# Side-chain replacements in a minibinder against a Serratia CdiI protein

The target was a CdiI immunity protein domain-containing protein from Serratia.

Target sequence: MKTSELDNLIVVYFGQDYDLINEDGDIAALIAEYIRLATHQQRQALADEIDALLAQDNVESLFNQRFGFTFSPELWGTTVPAFLQQARSAAVKAL

Starting minibinder: SLSFAEQMELVLEAVKDGDFERAVEIVRDMLDEGFSIREIIKELLIAKRTLRVNADKDNEAVKRRYSYMNELIDALKEKLEEEEKKKKRR

Co-folded model of the target and the binder:
Amino acid sequence: MKTSELDNLIVVYFGQDYDLINEDGDIAALIAEYIRLATHQQRQALADEIDALLAQDNVESLFNQRFGFTFSPELWGTTVPAFLQQARSAAVKAL
Amino acid sequence: SLSFAEQMELVLEAVKDGDFERAVEIVRDMLDEGFSIREIIKELLIAKRTLRVNADKDNEAVKRRYSYMNELIDALKEKLEEEEKKKKRR
């Protein structure tokens, strides 16, 4: 499953020092920082990758296996599916 | 005068071109104009990590760009820490 644009969202914006990227440091604010700099192609690719991942019955396991060291949505008060739906919605709205 | 975004583009272009002295000069001029240390660090951090995620890490030019951005970020973090310490002493 291709996740290269999810890497650009999560590794770049939700890693260590995320508060230097946005002082509010919440999920919506960090997604907005990604969207601000993303091209139309990147926003579309993110949405496509999220759709493919959400179609998997084991989406939480797949997400946590790849990104859990960097970012755990549950530690931020949300879930993997809810986070993915939030990021997808923001990307599609910005198309 | 150039916007913050336009000046940051010039910084990142100088880094890409291997012209670290020019990158430092532009950043210093930005600070003299009153642009935020924190905002400059933010843009460098985003650019650095984007390079790490997307570029060939074995490419020597990529390694140099990564190193230059780290040097800028480290210097600016030290400056930010000193400014914050001055505020606490008051």

All structures and binding outcomes described here were computed, not measured.

## Helix 2 and the contact face of helix 3

The first candidate, Asp32Ala, scored level with the starting design, which remained the reference (the best design so far, on which each candidate was built). Position 32 lay in binder helix 2, and neither side chain touched the target consistently, which probably made the charge dispensable.

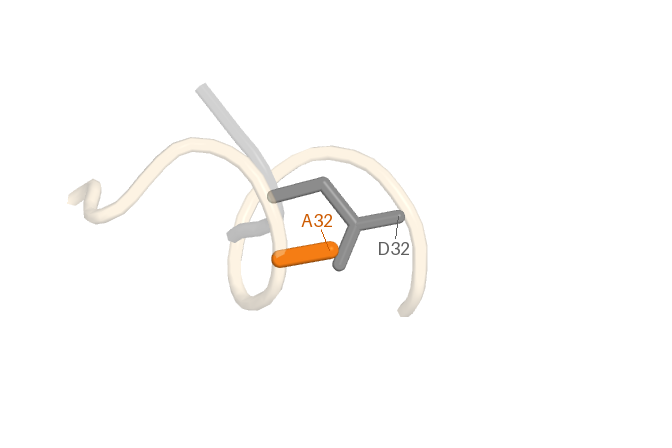
Asp32Ala, with no target residue near enough to draw; close-ups show old side chains in gray, new ones in orange and target residues in blue. Throughout, dashed lines are the polar contacts of just the one model drawn; a bond that most other predictions lack is treated as absent in the text.

Ile46Val with Arg49Lys gave a large predicted loss. In helix 3 of the reference, Ile46 rested against target Tyr13, Ile21 and Leu37, while Arg49 hydrogen-bonded to the target backbone at Val12 and Gln16. The candidate could not be placed reliably. Valine's shorter reach and lysine's more limited hydrogen bonding could each have contributed.

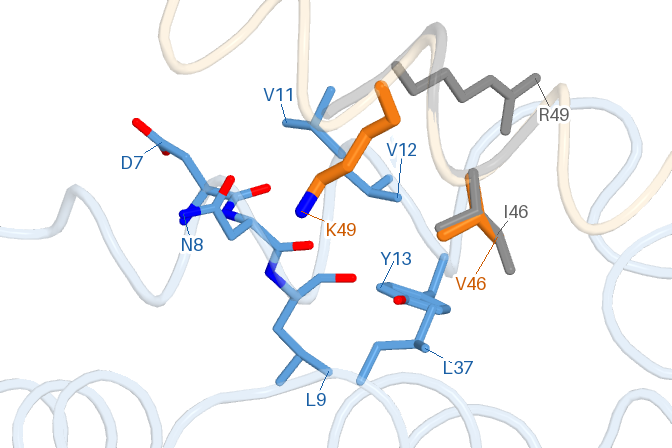
Ile46Val and Arg49Lys, overlaid on the reference pose, with target residues including Val11, Val12, Tyr13 and Leu37.

Asn54Gln scored below the reference. Binder Asn54, further along helix 3, had formed a hydrogen bond with target Asn8. Glutamine carries the same amide one methylene further out, so the spacing may have mattered, although the candidate's binding geometry was too uncertain to confirm this.

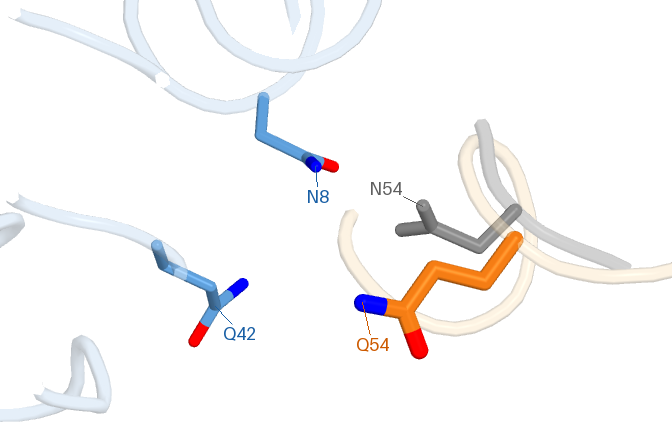
Asn54Gln, superimposed on the reference pose, with target Asn8 and Gln42.

The candidate combining Lys42His and Glu43Gln underperformed in silico. These helix 3 neighbors had formed salt bridges, Lys42 with target Glu33 and Glu43 with target Arg36. No dependable complex emerged, but a mostly neutral histidine and an uncharged glutamine would be expected to give up both pairings.

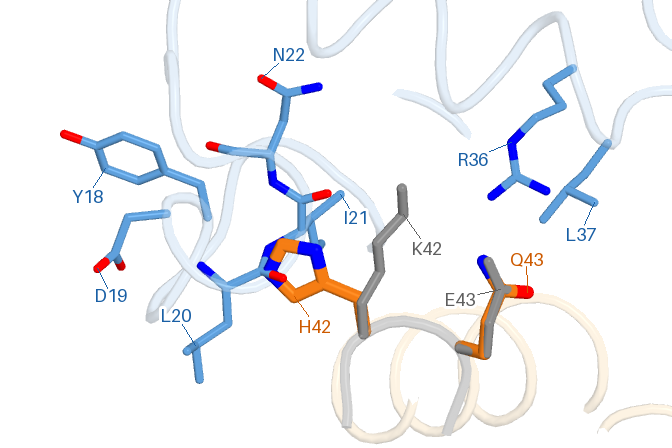
Lys42His and Glu43Gln, overlaid on the reference pose, with target residues including Leu20, Ile21 and Arg36.

Pairing Glu43Gln with Ile46Val produced a predicted loss. The first replacement removed the charge facing target Arg36, and the second shortened the side chain covering target Tyr13, Ile21 and Leu37. The binder's placement was unresolved, and either change could have been responsible.

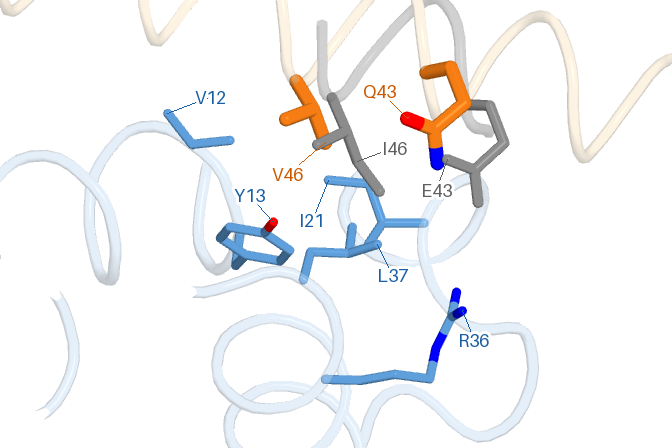
Glu43Gln and Ile46Val with target Val12, Tyr13, Ile21, Arg36 and Leu37.

Lys42Pro together with Val53Thr scored far below the reference. Proline could not keep the salt bridge to target Glu33 and, lacking a backbone amide hydrogen, may have distorted helix 3. Threonine added a hydroxyl where binder Val53 had lain against target Asp7, Asn8 and Val11. The two effects were not separated, and no reliable arrangement was obtained.

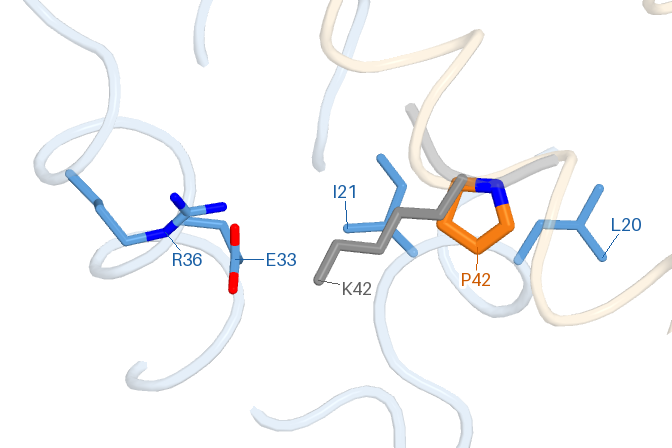
Lys42Pro with target Leu20, Ile21, Glu33 and Arg36.

## The middle of helix 3 and neighboring helices

Arg49Ala underperformed the reference in silico. A methyl side chain could not reproduce the arginine's hydrogen bonds to the target backbone at Val12 and Gln16, and offered less surface to Val12. This was a plausible cause, though the candidate's position on the target was uncertain.

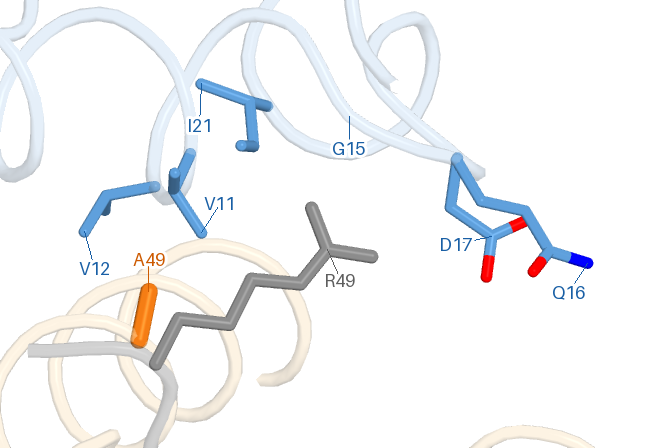
Arg49Ala, superimposed on the reference pose, with target residues including Val12, Gly15 and Gln16.

Arg49Asn with Ile73Val gave a large predicted gain, and this candidate became the reference. Binder Asn49 still touched target Val12 and hydrogen-bonded to its backbone, but the bond to target Gln16 was gone. Position 73, in helix 4, made no lasting target contact before or after. Elsewhere, binder Ile41 and Lys77 gained contact with target Leu20, and binder Leu45 with target Asp17. A compact hydrogen-bond donor may have let the helices settle closer, although neither replacement was tested alone.

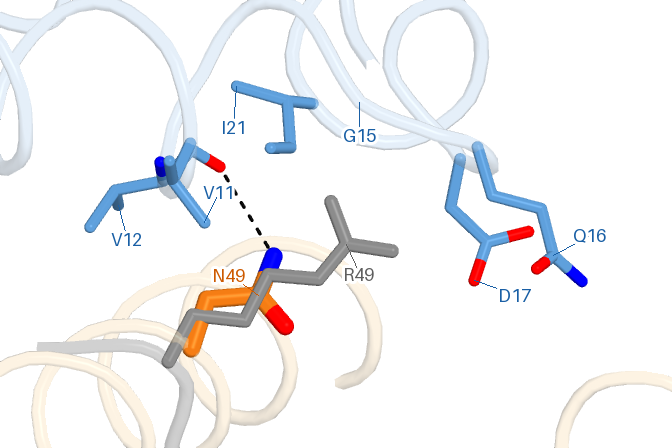
Arg49Asn with target Val11, Val12, Gly15, Gln16, Asp17 and Ile21.

The candidate bearing Glu43Ala and Lys77Asp scored far below the new reference. Binder Glu43 had paired with target Arg36, while Lys77 in helix 4 had paired with target Asp17 and leaned on Leu20. No trustworthy complex was obtained. Both salt bridges were presumably lost, and the new aspartate may also have repelled target Asp17.

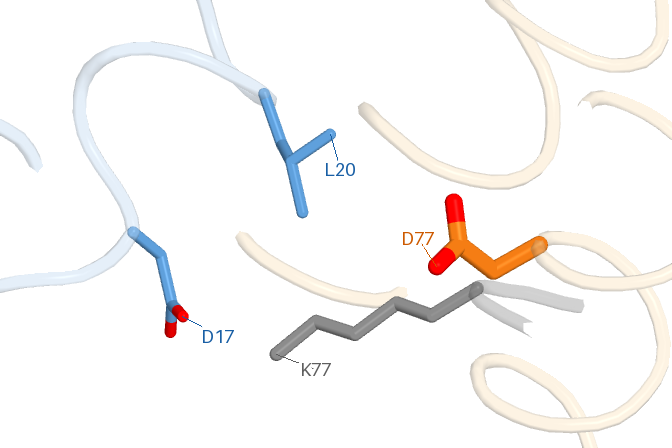
Lys77Asp with target Asp17 and Leu20.

Val24Leu left the prediction essentially unchanged and was not kept. Neither residue at this helix 2 position engaged the target steadily, and the binder apparently accommodated the extra carbon.

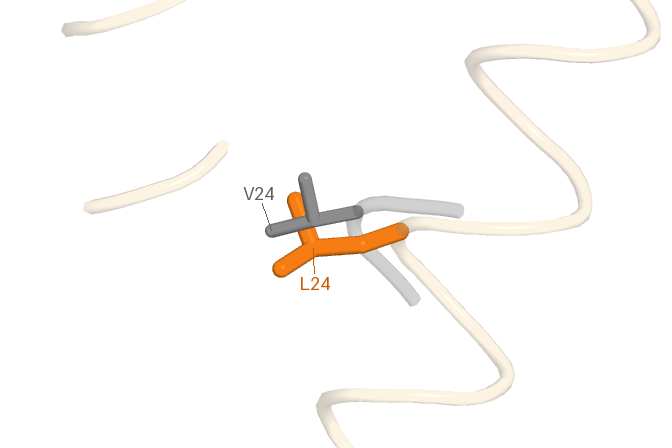
Val24Leu, with no target residue close enough to show.

Arg38Leu, Ile46Val, Asn54Thr and Lys77Asp together brought a large predicted loss. In the reference, binder Arg38 in helix 3 hydrogen-bonded to the backbone of target Asp19, which a leucine side chain cannot do. The other replacements trimmed the hydrophobic residue at 46, shortened the partner of target Asn8 and reversed the charge facing target Asp17. The candidate had no well-defined placement, and no single cause could be assigned.

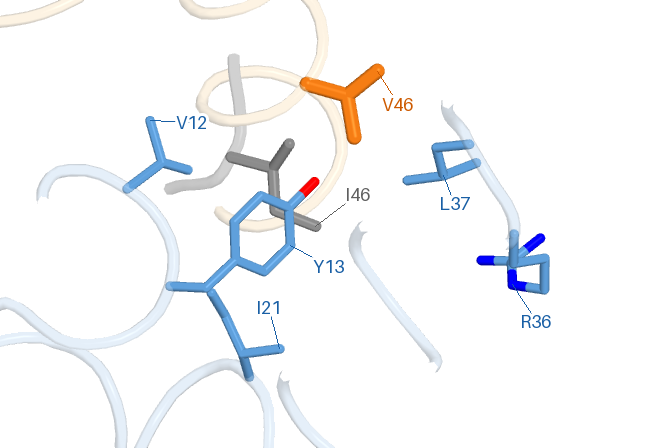
Ile46Val with target Val12, Tyr13, Ile21, Arg36 and Leu37.

## Around target Asp17 and Leu20, and outlying binder positions

Ile41Val outperformed the reference in silico and was carried forward. Ile41, in binder helix 3, had touched target Leu20, whereas the smaller valine made no persistent contact. Binder Glu43 also came near the like-charged target Glu33. Neither change looked favorable, so the contacts did not explain the gain.

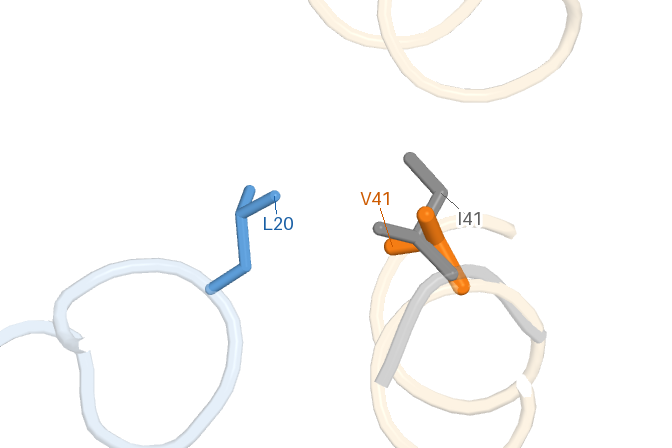
Ile41Val beside target Leu20.

With Glu78Val, the candidate scored on a par with the reference, which was retained. Although adjacent to Lys77 in binder helix 4, position 78 had no stable target partner as either an acid or a hydrophobic residue.

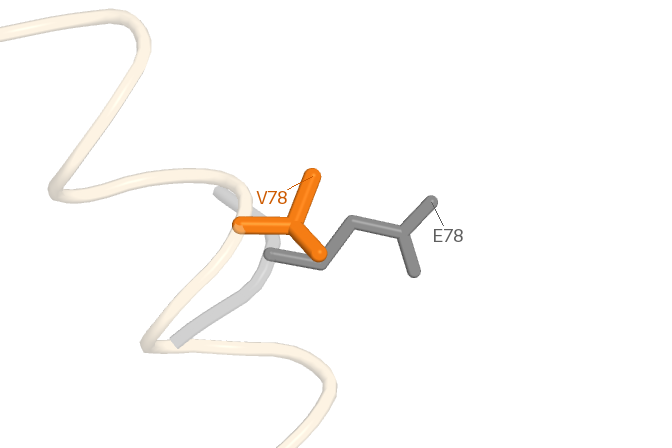
Glu78Val, with no target residue within drawing distance.

Leu45Tyr made no appreciable difference in silico and was not adopted. The aromatic ring on helix 3 lay against the same target residues as leucine had: Asp17, Leu20 and Ile21. Meanwhile, binder Asn49 lost its hydrogen bond to the backbone of target Val12, which may have offset any benefit from the larger side chain.

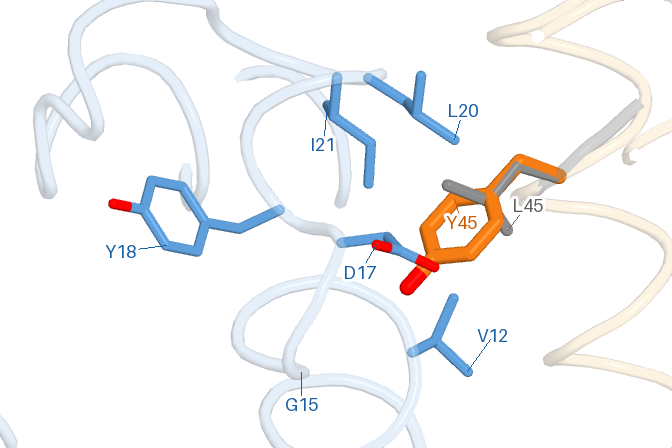
Leu45Tyr with target Val12, Gly15, Asp17, Tyr18, Leu20 and Ile21.

Combining Leu45Tyr with Arg52Tyr, Glu60Pro and Arg90Gln yielded a predicted gain, and all four entered the reference. This time binder Tyr45 added a hydrogen bond to the backbone of target Asp17, and binder Asn49 kept its own bond. Binder Lys42 also picked up contact with target Leu20, and binder Val53 with target Asn8. Arg52 in helix 3 had only grazed target Val11, and its successor made no steady contact; nor did position 60 in helix 4 or position 90 at the binder's terminus. Because Leu45Tyr alone had been neutral, one or more of its companions probably contributed, perhaps by adjusting how the binder sat.

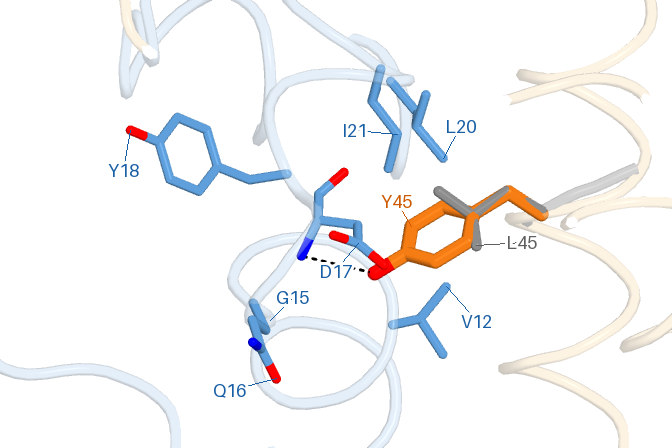
Leu45Tyr with target residues including Gln16, Asp17, Leu20 and Ile21.

## Central helix 3 and the helix 4 flank

The set Glu43Gln, Ile46Leu, Leu80Glu and Lys86Arg scored far below the reference. Binder Gln43 lost the salt bridge to target Arg36, and binder Leu46 reached target Tyr13 and Ile21 but no longer Leu37. Leu80 in helix 4 had brushed target Leu20, whereas glutamate made no sustained contact, and binder loop position 86 made none in either form. Although binder Val41 gained contact with target Leu20, binder Lys42 lost it, and the hydrogen bonds from Tyr45 and Asn49 to the target backbone disappeared. Altered branching at 46 and the missing charge pair may have shifted helix 3, but neither was tested in isolation.

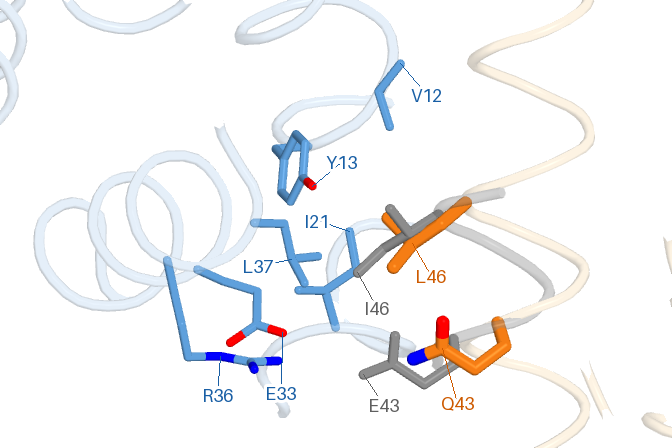
Glu43Gln and Ile46Leu with target Val12, Tyr13, Ile21, Glu33, Arg36 and Leu37.

A candidate with Tyr45Leu, Asn49Arg, Asp74Ser and Lys79Leu underperformed by a wide margin in silico. Binder Leu45 still met target Leu20 and Ile21 but lost both packing and hydrogen bonding with Asp17, and binder Lys42 lost contact with target Leu20. Binder Arg49 bonded to the target backbone at Val12 and Gln16 and also touched Gly15. Positions 74 and 79 in helix 4 had no regular target contacts before or after. Arginine's added contacts and the relief of like-charge approaches to target Glu23 and Glu33 did not compensate, suggesting that the fit around target Asp17 and Leu20 mattered more.

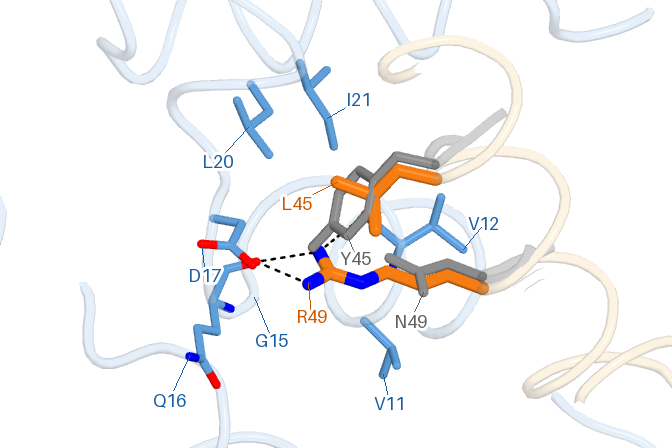
Tyr45Leu and Asn49Arg with target residues including Val12, Gln16, Asp17, Leu20 and Ile21.

## The interface as a whole

The best design carried Ile41Val, Leu45Tyr, Arg49Asn, Arg52Tyr, Glu60Pro, Ile73Val and Arg90Gln. It scored far above the starting design, and its interface was predicted with confidence.

Final minibinder: SLSFAEQMELVLEAVKDGDFERAVEIVRDMLDEGFSIREIVKELYIAKNTLYVNADKDNPAVKRRYSYMNELVDALKEKLEEEEKKKKRQ

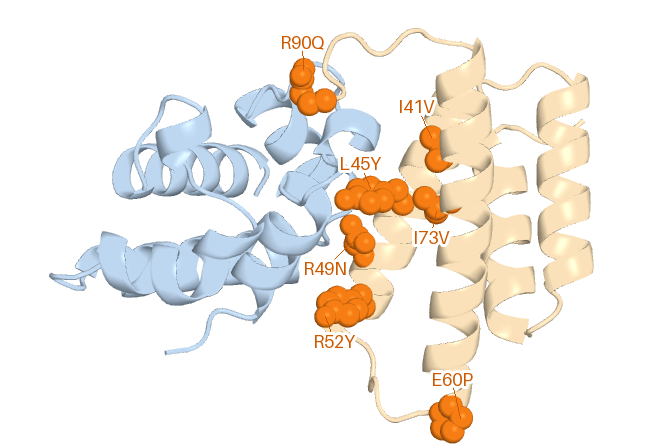
The final complex, with the target in pale blue, the binder in pale orange and side chains that differ from the start as orange spheres.

The predictions favored a binder whose helix 3 combined hydrophobic packing with hydrogen bonds to the target backbone. Binder Ile46 covered target Tyr13, Ile21 and Leu37, and binder Val53 lay against target Asp7, Asn8 and Val11. Position 45 suited a large side chain over target Leu20 and Ile21, with tyrosine favored only alongside other replacements. Short amides served at binder positions 49 and 54, bonding to the target's Val12 backbone and to its Asn8, although Asn49 was favored jointly with Val73. Valine was preferred to isoleucine at 41 for reasons that remained unclear.

Around this core, the favored design kept complementary charges: binder Arg38, Lys42 and Lys77 faced target Glu23, Glu33 and Asp17, respectively, and binder Glu43 faced target Arg36. Single replacements argued against alanine at 49 and glutamine at 54. On the weaker evidence of combined replacements, the predictions also disfavored neutralizing or reversing those charges, exchanging Ile46 for valine or leucine, and placing proline at position 42 within the contact helix.